The target is DNA primase from Methanomicrobiales, possibly a single domain of it: MTEDPITRLHDLVRRYTTASVLPDIGSYRPITGQKPGQCIFRGCTEPIAWEDARGGNFLCEGHYLVMKQWFADARKGLMPGSAAALFSQDPESR

The starting binder is an 89-residue minibinder: SLARRRRALAVVQRGTRKILGLLAQIEQKKEEFYRAAGKAPREAGSTEDAERRTSREIAKFVREKDALLRRIQKTLDETTAEYNRILAQ

Backbone model:
Amino acid sequence: MTEDPITRLHDLVRRYTTASVLPDIGSYRPITGQKPGQCIFRGCTEPIAWEDARGGNFLCEGHYLVMKQWFADARKGLMPGSAAALFSQDPESR
Amino acid sequence: SLARRRRALAVVQRGTRKILGLLAQIEQKKEEFYRAAGKAPREAGSTEDAERRTSREIAKFVREKDALLRRIQKTLDETTAEYNRILAQ
């Protein structure tokens, strides 16, 4: 065993926290084909286009892009409530 | 010495358990966020209200996740410092 236990802990933290700089919208995947459902935004009648990984929460394309932008803005400190700008390294926001 | 190395390993084991607990809290916050983000826009009185409520849930989640990430980094730094201190004796 040539591995230093502290190095393993640093690697664990790096693996699990790398996604912390990405938008958390990544659990949504595109819907292929037709299925029944409505966008979760009240009053939205646009066709559903995205579904979360756990199912049941649908987004139309427009609200998916809006939520994606809201995560990117929060990461850059453009929304209230955090030091999110310190972690704004998300290439998707460009 | 072997005793010193065992103490240093115990420090890393404690730090690891603490960090894994914080990571589990992040996963819990993600689940709470997805539930709230699915519920909030459905309960709103208008499209504008739905968007406002969801924007607030996103900001809350990002703030809470950032706080937990800072605690993870602090724990990692403290664990690393104590590990190095023991081995440098």

The site has two main hydrophobic patches. One runs along a target helix through Pro5, Ile6, Leu9, Val13 and Tyr16. The other joins the target's helical Met67, Trp70 and Phe71 to its loop residues Pro23, Ile40 and Phe41. The binder lays two helices across both. All structures and effects on binding here are a prediction model's guesses, presumably reasonable but not measured. Each design is made from the best so far, the incumbent, and compared with it.

Design 1 is P41M, in binder helix 1, where Pro41 rests against target Ile40 and Phe41. Predicted affinity following the swap turns out unchanged. Methionine keeps both contacts and also reaches target Met67, so there appears to be room for a longer side chain, though filling it brings no clear gain here.

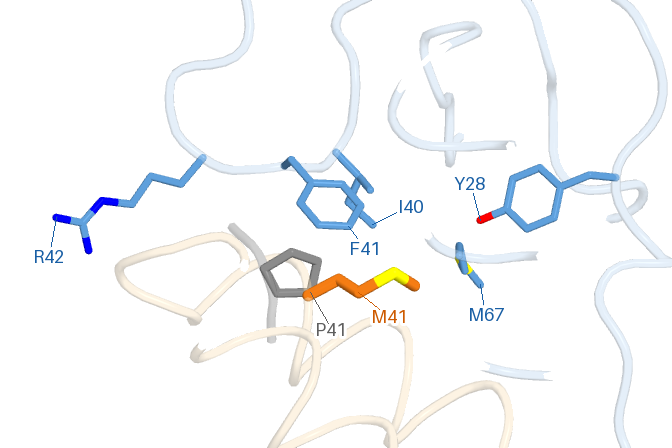
P41M beside target Ile40, Phe41 and Met67, with the old side chain gray, the new one orange and target residues blue. Dashes in these pictures mark polar contacts in a single prediction; the text follows the consensus of the predictions, so the two can differ.

Design 2 is E31Q, at a helix 1 glutamate that only grazes target Arg54. E31Q vs. the incumbent: equivalent in predicted binding. Glutamine grazes the same arginine, and binder Tyr34 loses its hydrogen bond to the backbone of target Asp24. The charge at position 31 seems to matter little in this pose.

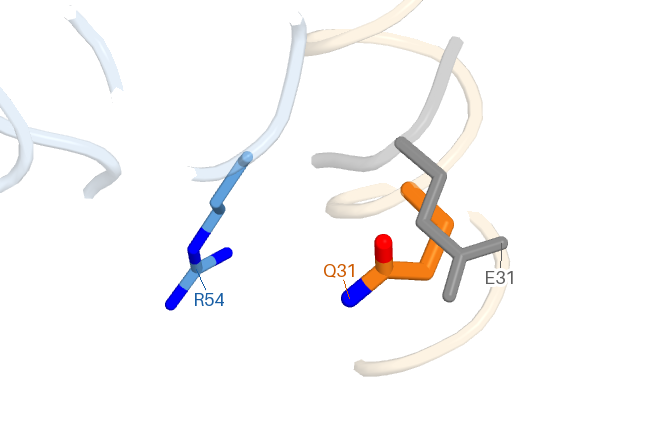
E31Q next to target Arg54.

Design 3 is Y83L. Binder Tyr83, in helix 2, hydrogen-bonds to target Asp4 and lies against both it and Ile6. Computed affinity after the swap stands level with the incumbent's. Leucine keeps only the Ile6 contact, and a few contacts change elsewhere. The hydroxyl's bond looks dispensable, perhaps because water competes for it at this end of the interface.

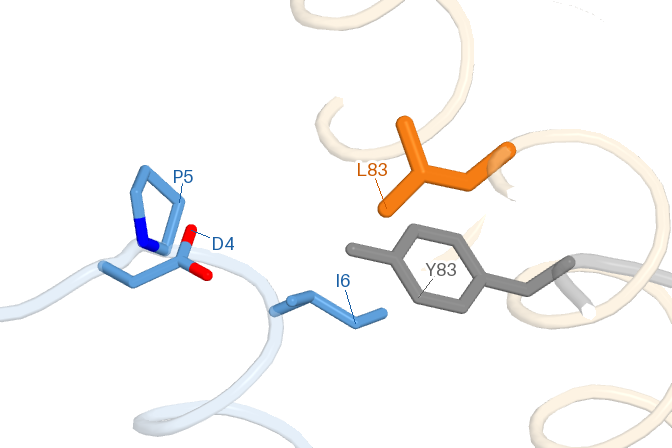
Y83L with target Asp4, Pro5 and Ile6.

Design 4 pairs A37Y in helix 1 with R63E in helix 2. Neither original residue touches the target consistently. Entry note: this variant is predicted to bind less tightly than the incumbent. It cannot be placed reliably on the target, so there are no new contacts to read. A bulky tyrosine might crowd the interface, but the two swaps are not separated.

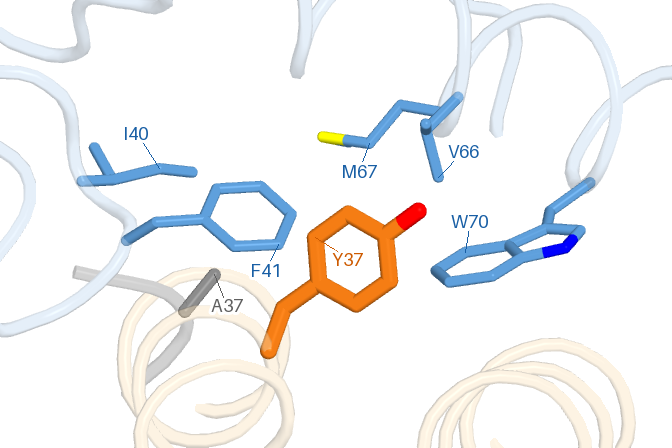
A37Y near target Ile40, Phe41, Met67 and Trp70.

Design 5 is R63D alone, replacing the same binder arginine, which has no lasting target partner. Modelled affinity following R63D turns out unchanged. Aspartate finds no partner either, although the pose shifts: binder Glu31 forms a salt bridge with target Arg42, and binder Phe33 trades target Phe71 for Leu22 and Phe41. Tolerance of an acid here casts suspicion on A37Y in design 4, without proving it responsible.

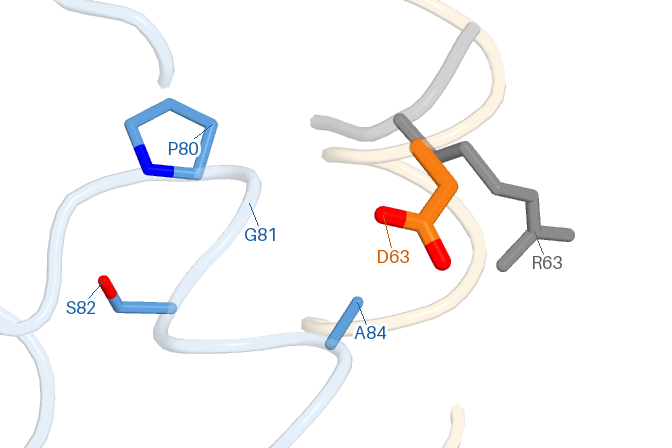
R63D with target Pro80, Gly81, Ser82 and Ala84.

Design 6 combines P41M with E51L. Binder Pro41 touches target Ile40 and Phe41, while binder Glu51, in helix 2, leans on target Trp70. The pair vs. the incumbent: computed to be equivalent. Met41 adds target Met67, and Leu51 covers target Val66, Met67 and Trp70. The binder moves, bringing its Thr47 to target Phe41 and His63. The contacts do not explain why this broader hydrophobic coverage earns nothing.

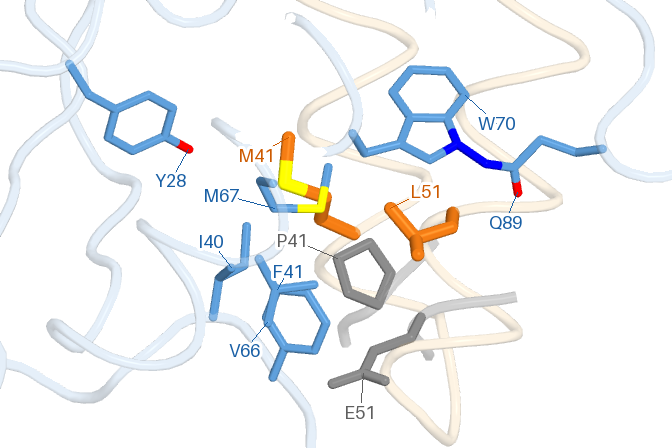
P41M and E51L among target Ile40, Phe41, Val66, Met67 and Trp70.

Design 7 combines P41M with S55T, changing the proline on target Ile40 and Phe41 and a helix 2 serine with no stable contact. Expected affinity after both swaps stands level with the incumbent's. In a shifted pose, Met41 meets target Ile40 and Met67, while Thr55 remains unengaged, so its added methyl group probably has nothing to cover.

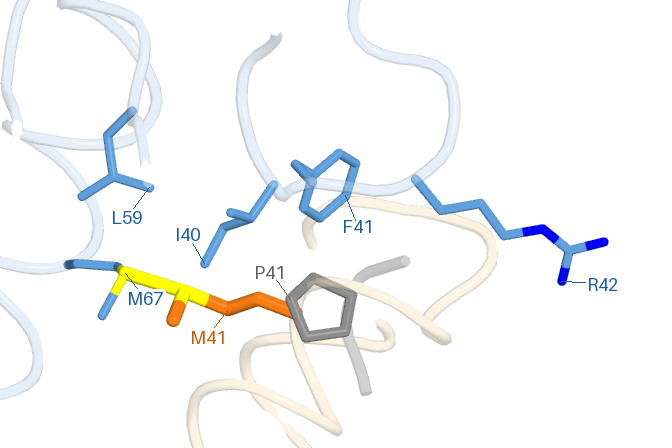
P41M with target Ile40, Phe41, Arg42 and Met67.

Design 8 makes R42E and A44W. Binder Arg42, in helix 1, lies against target Ile40, shares a backbone hydrogen bond with it, and also bonds to target Asn57. Binder Ala44, in the loop, just brushes the target's own Arg42. Entry note: this variant is expected to bind less tightly than the incumbent, which is still the starting design. No dependable pose emerges. Either reversing the charge of an engaged residue or forcing an indole into the turn could be the cause.

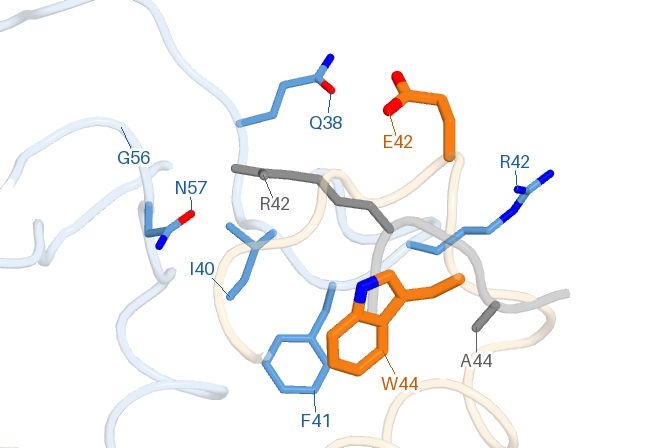
R42E and A44W laid onto the earlier design's pose, near target Ile40, Arg42 and Asn57.

Design 9 is G38A, at a helix 1 glycine in marginal contact with target Ile40 and Asn57. Predicted affinity following G38A turns out higher, and this design becomes the incumbent. Alanine touches the same residues just as lightly, so the contacts offer little explanation. It favors a helix more than glycine does, and may steady the segment facing these target residues.

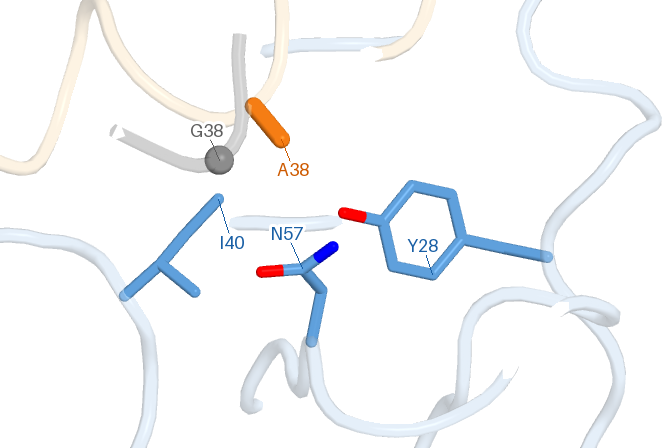
G38A facing target Tyr28, Ile40 and Asn57.

Design 10 is L20F, where the helix 1 leucine only skims target Leu12. L20F vs. the incumbent: equivalent, as modelled. The ring settles more fully against Leu12, but this contact may be too peripheral to matter. The binder keeps Leu20.

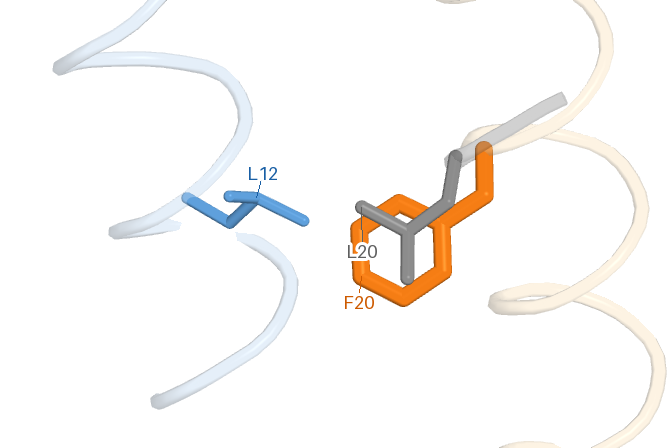
L20F beside target Leu12.

Design 11 is I58M. Binder Ile58, in helix 2, sits against target Phe71 and Ala74. Computed affinity after I58M stands above the incumbent's, and the swap is carried forward with Ala38. Methionine holds both contacts and extends to target Pro23, Arg75 and Leu78. Binder Tyr34 and Ala37 gain contacts with target Pro23 and Phe71 respectively, though binder Arg42 loses its backbone bond to target Ile40. A longer, unbranched side chain probably follows this surface better than isoleucine can.

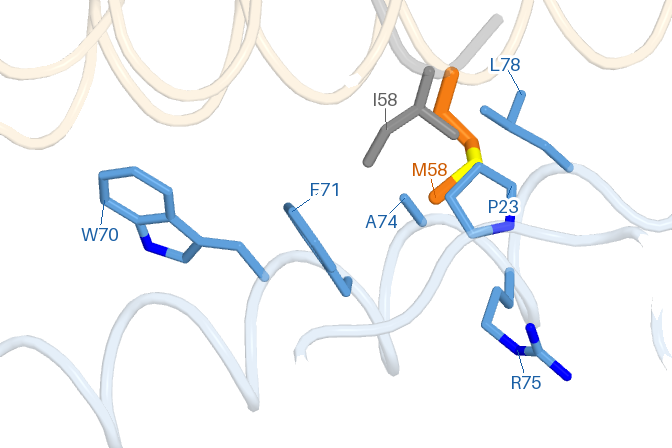
I58M among target Pro23, Phe71, Ala74, Arg75 and Leu78.

Design 12 is A38G, restoring glycine where the binder's alanine now lightly touches target Tyr28, Ile40, Asn57 and Met67. Entry note: the A38G variant is predicted to bind less tightly than the incumbent. Glycine retains only faint contact with Ile40 and Asn57. Alanine is thus preferred with either residue at position 58, plausibly for helix stability or a little space filling, and it stays.

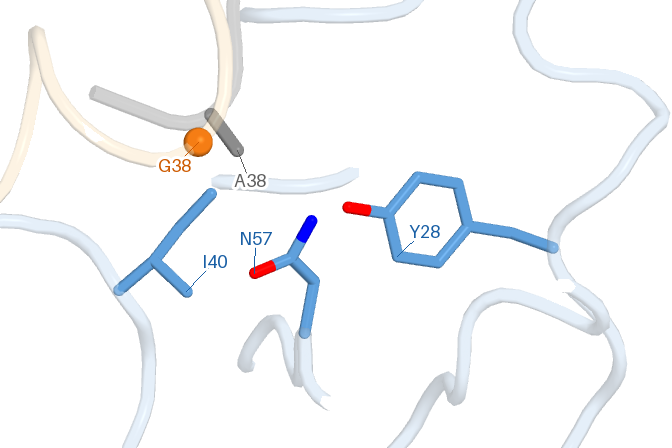
A38G facing target Tyr28, Ile40 and Asn57.

Design 13 is E51R. Binder Glu51 lies on target Trp70, close to the like charge of target Asp73. Modelled affinity following E51R turns out far lower. Arginine forms no salt bridge with Asp73 and leaves Trp70 for target Val66 and Gln69. The pose shifts, and binder Phe33 comes off target Pro23 and Phe71. Removing the repulsion apparently cannot make up for the disturbed packing around the target's aromatic rings.

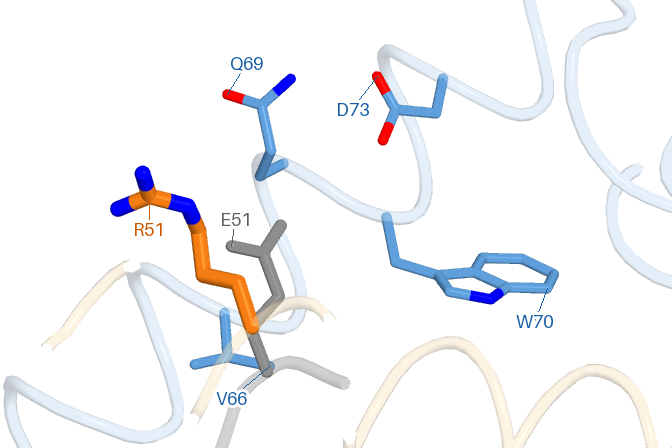
E51R with target Val66, Gln69, Trp70 and Asp73.

Design 14 is I26V, shortening a helix 1 residue that rests on target Tyr16. I26V vs. the incumbent: equivalent in expected affinity. Valine still reaches the ring, which suggests that isoleucine's extra carbon does little. The swap is not kept.

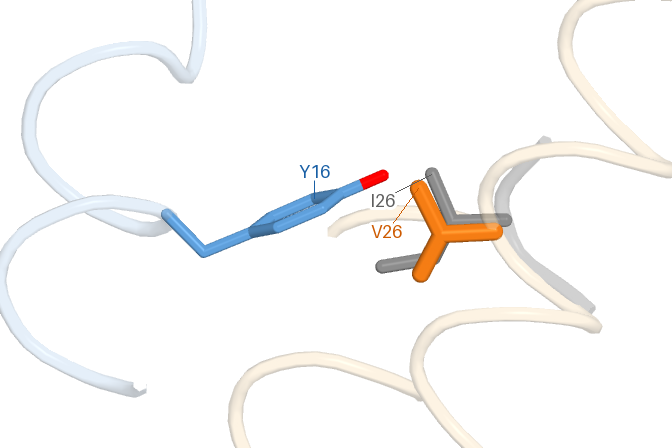
I26V against target Tyr16.

Design 15 joins L23F in helix 1 with T47E in helix 2. Binder Leu23 touches target Tyr16, and binder Thr47 touches target Trp70. Predicted affinity after these swaps stands far below the incumbent's. Phe23 spreads over target Leu12, Val13 and Tyr16, with a backbone hydrogen bond to the last, while Glu47 holds no contact. The binder moves, losing the contacts of its Phe33 with target Pro23 and its Tyr34 with target Asp24. The larger ring may lever the helix away, or the acid may suit the hydrophobic patch poorly; neither is tested alone.

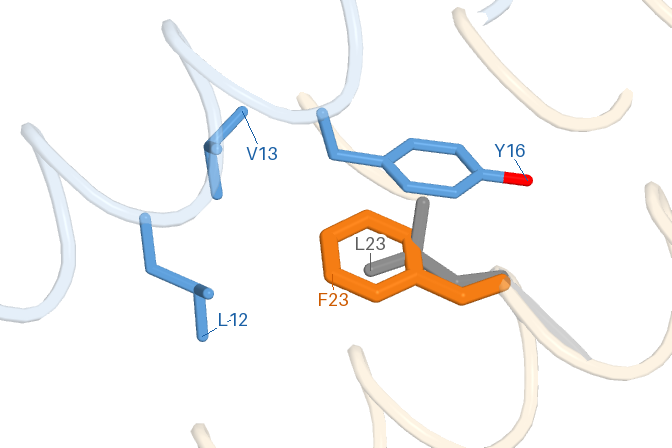
L23F near target Leu12, Val13 and Tyr16, with the old binder laid onto the new pose.

Design 16 is I19V, at a helix 1 isoleucine spanning target Leu9 and Val13. Entry note: the I19V variant is computed to bind about as tightly as the incumbent. Valine keeps only target Leu9, but binder Leu23 picks up target Leu12 and binder Thr79 picks up target Leu9. These neighbors may compensate. The incumbent retains Ile19.

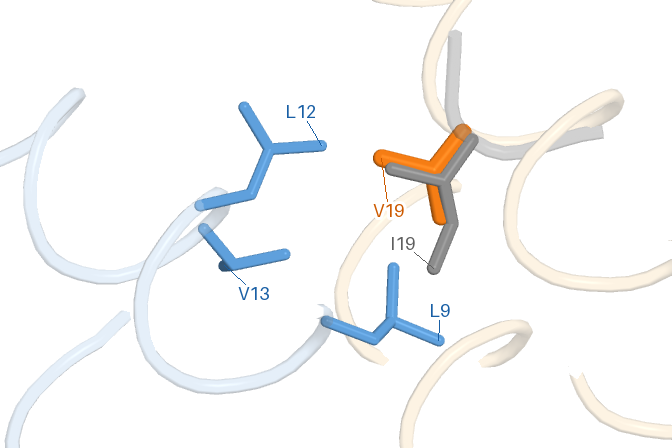
I19V with target Leu9, Leu12 and Val13.

Design 17 is T54M, at a helix 2 threonine that now contacts target Phe71. Expected affinity following T54M turns out higher, and Met54 joins the incumbent. It lies against target Met67 and Trp70. Binder Phe33 also gains Trp70 as binder Thr47 and Ala50 release it, and binder Lys30 reaches target Val21 and Pro23. A flexible, helix-friendly hydrophobe likely suits this nonpolar patch better than a short, polar, branched residue.

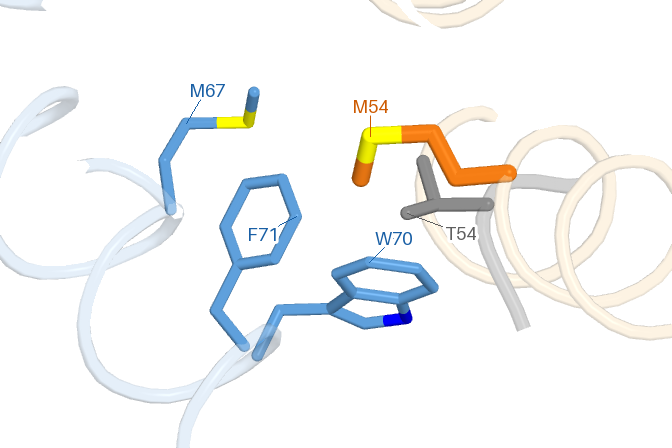
T54M beside target Met67, Trp70 and Phe71.

Design 18 is Y34L. Binder Tyr34, in helix 1, presses on target Pro23 and Arg54 and hydrogen-bonds to the backbone of target Asp24. Y34L vs. the incumbent: weaker in predicted binding, so tyrosine stays. Leucine scarcely reaches any of these partners. Since design 2 loses the hydrogen bond without a penalty, the ring's reach and packing may matter more than its hydroxyl.

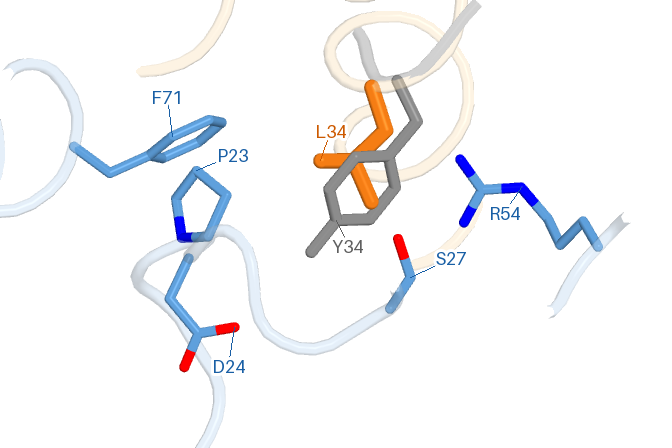
Y34L with target Pro23, Asp24 and Arg54.

Design 19 applies P41M and E51L to the present incumbent. Binder Pro41 contacts target Ile40 and Phe41 and shares a backbone hydrogen bond with target Arg42, while binder Glu51 rests on target Trp70. Modelled affinity after the pair stands above the incumbent's, and both swaps are kept. Those contacts persist, with Met41 adding target Met67 and Leu51 adding target Val66. Binder Thr47 and Ala50 close onto target Phe41, and Thr47 bonds to target His63, while binder Arg42 gives up bonds to the target backbone. The same pair is neutral in design 6, so its benefit seems to depend on the swaps adopted since, perhaps through a continuous nonpolar face with Met54 and Met58. Neither member can take the credit alone.

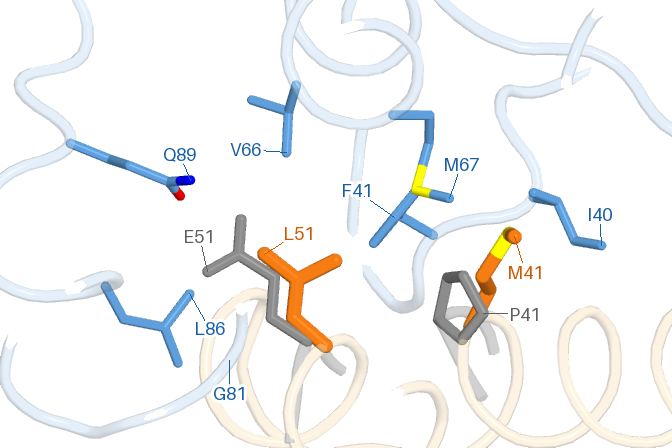
P41M and E51L among target Ile40, Phe41, Val66 and Met67.

The best design overall is design 19, which carries G38A, P41M, E51L, T54M and I58M and is predicted to bind far more strongly than the start, with a confidently modelled interface. Its sequence is: SLARRRRALAVVQRGTRKILGLLAQIEQKKEEFYRAAAKAMREAGSTEDALRRMSREMAKFVREKDALLRRIQKTLDETTAEYNRILAQ

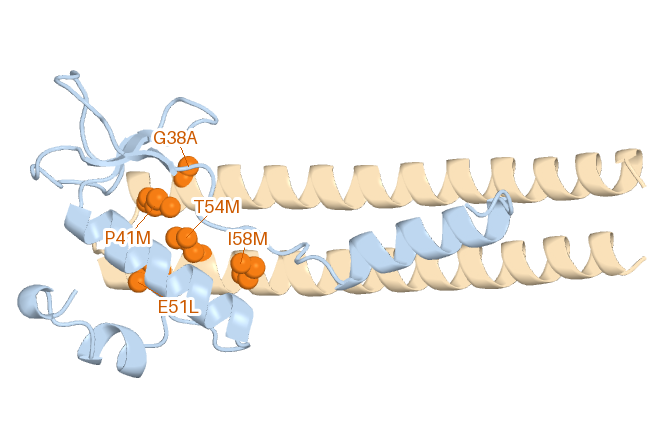
The whole final complex, with the target pale blue, the binder pale orange and side chains that differ from the start as orange spheres.

The predictions favor a binder that covers the target's Met67, Trp70 and Phe71, and the loops beside them, with adaptable hydrophobic side chains. Methionines at binder positions 54 and 58 each help individually, and Met41 with Leu51 helps in a binder that already has those and Ala38. On helix 1, alanine is preferred to glycine at 38 and tyrosine to leucine at 34, next to the Phe33 ring that bridges target Pro23, Trp70 and Phe71. Along the target helix from Pro5 to Tyr16, binder Val12, Ile19, Leu23, Ile26, Ile72, Leu76 and Tyr83 supply largely nonpolar packing, and the single swaps tried in that region make little predicted difference.

The predictions argue against arginine at binder position 51, despite the nearby target aspartate, and against the pairs A37Y with R63E, R42E with A44W, and L23F with T47E. Each pair combines added aromatic bulk with a new acid, and each either displaces the binder or leaves its pose uncertain.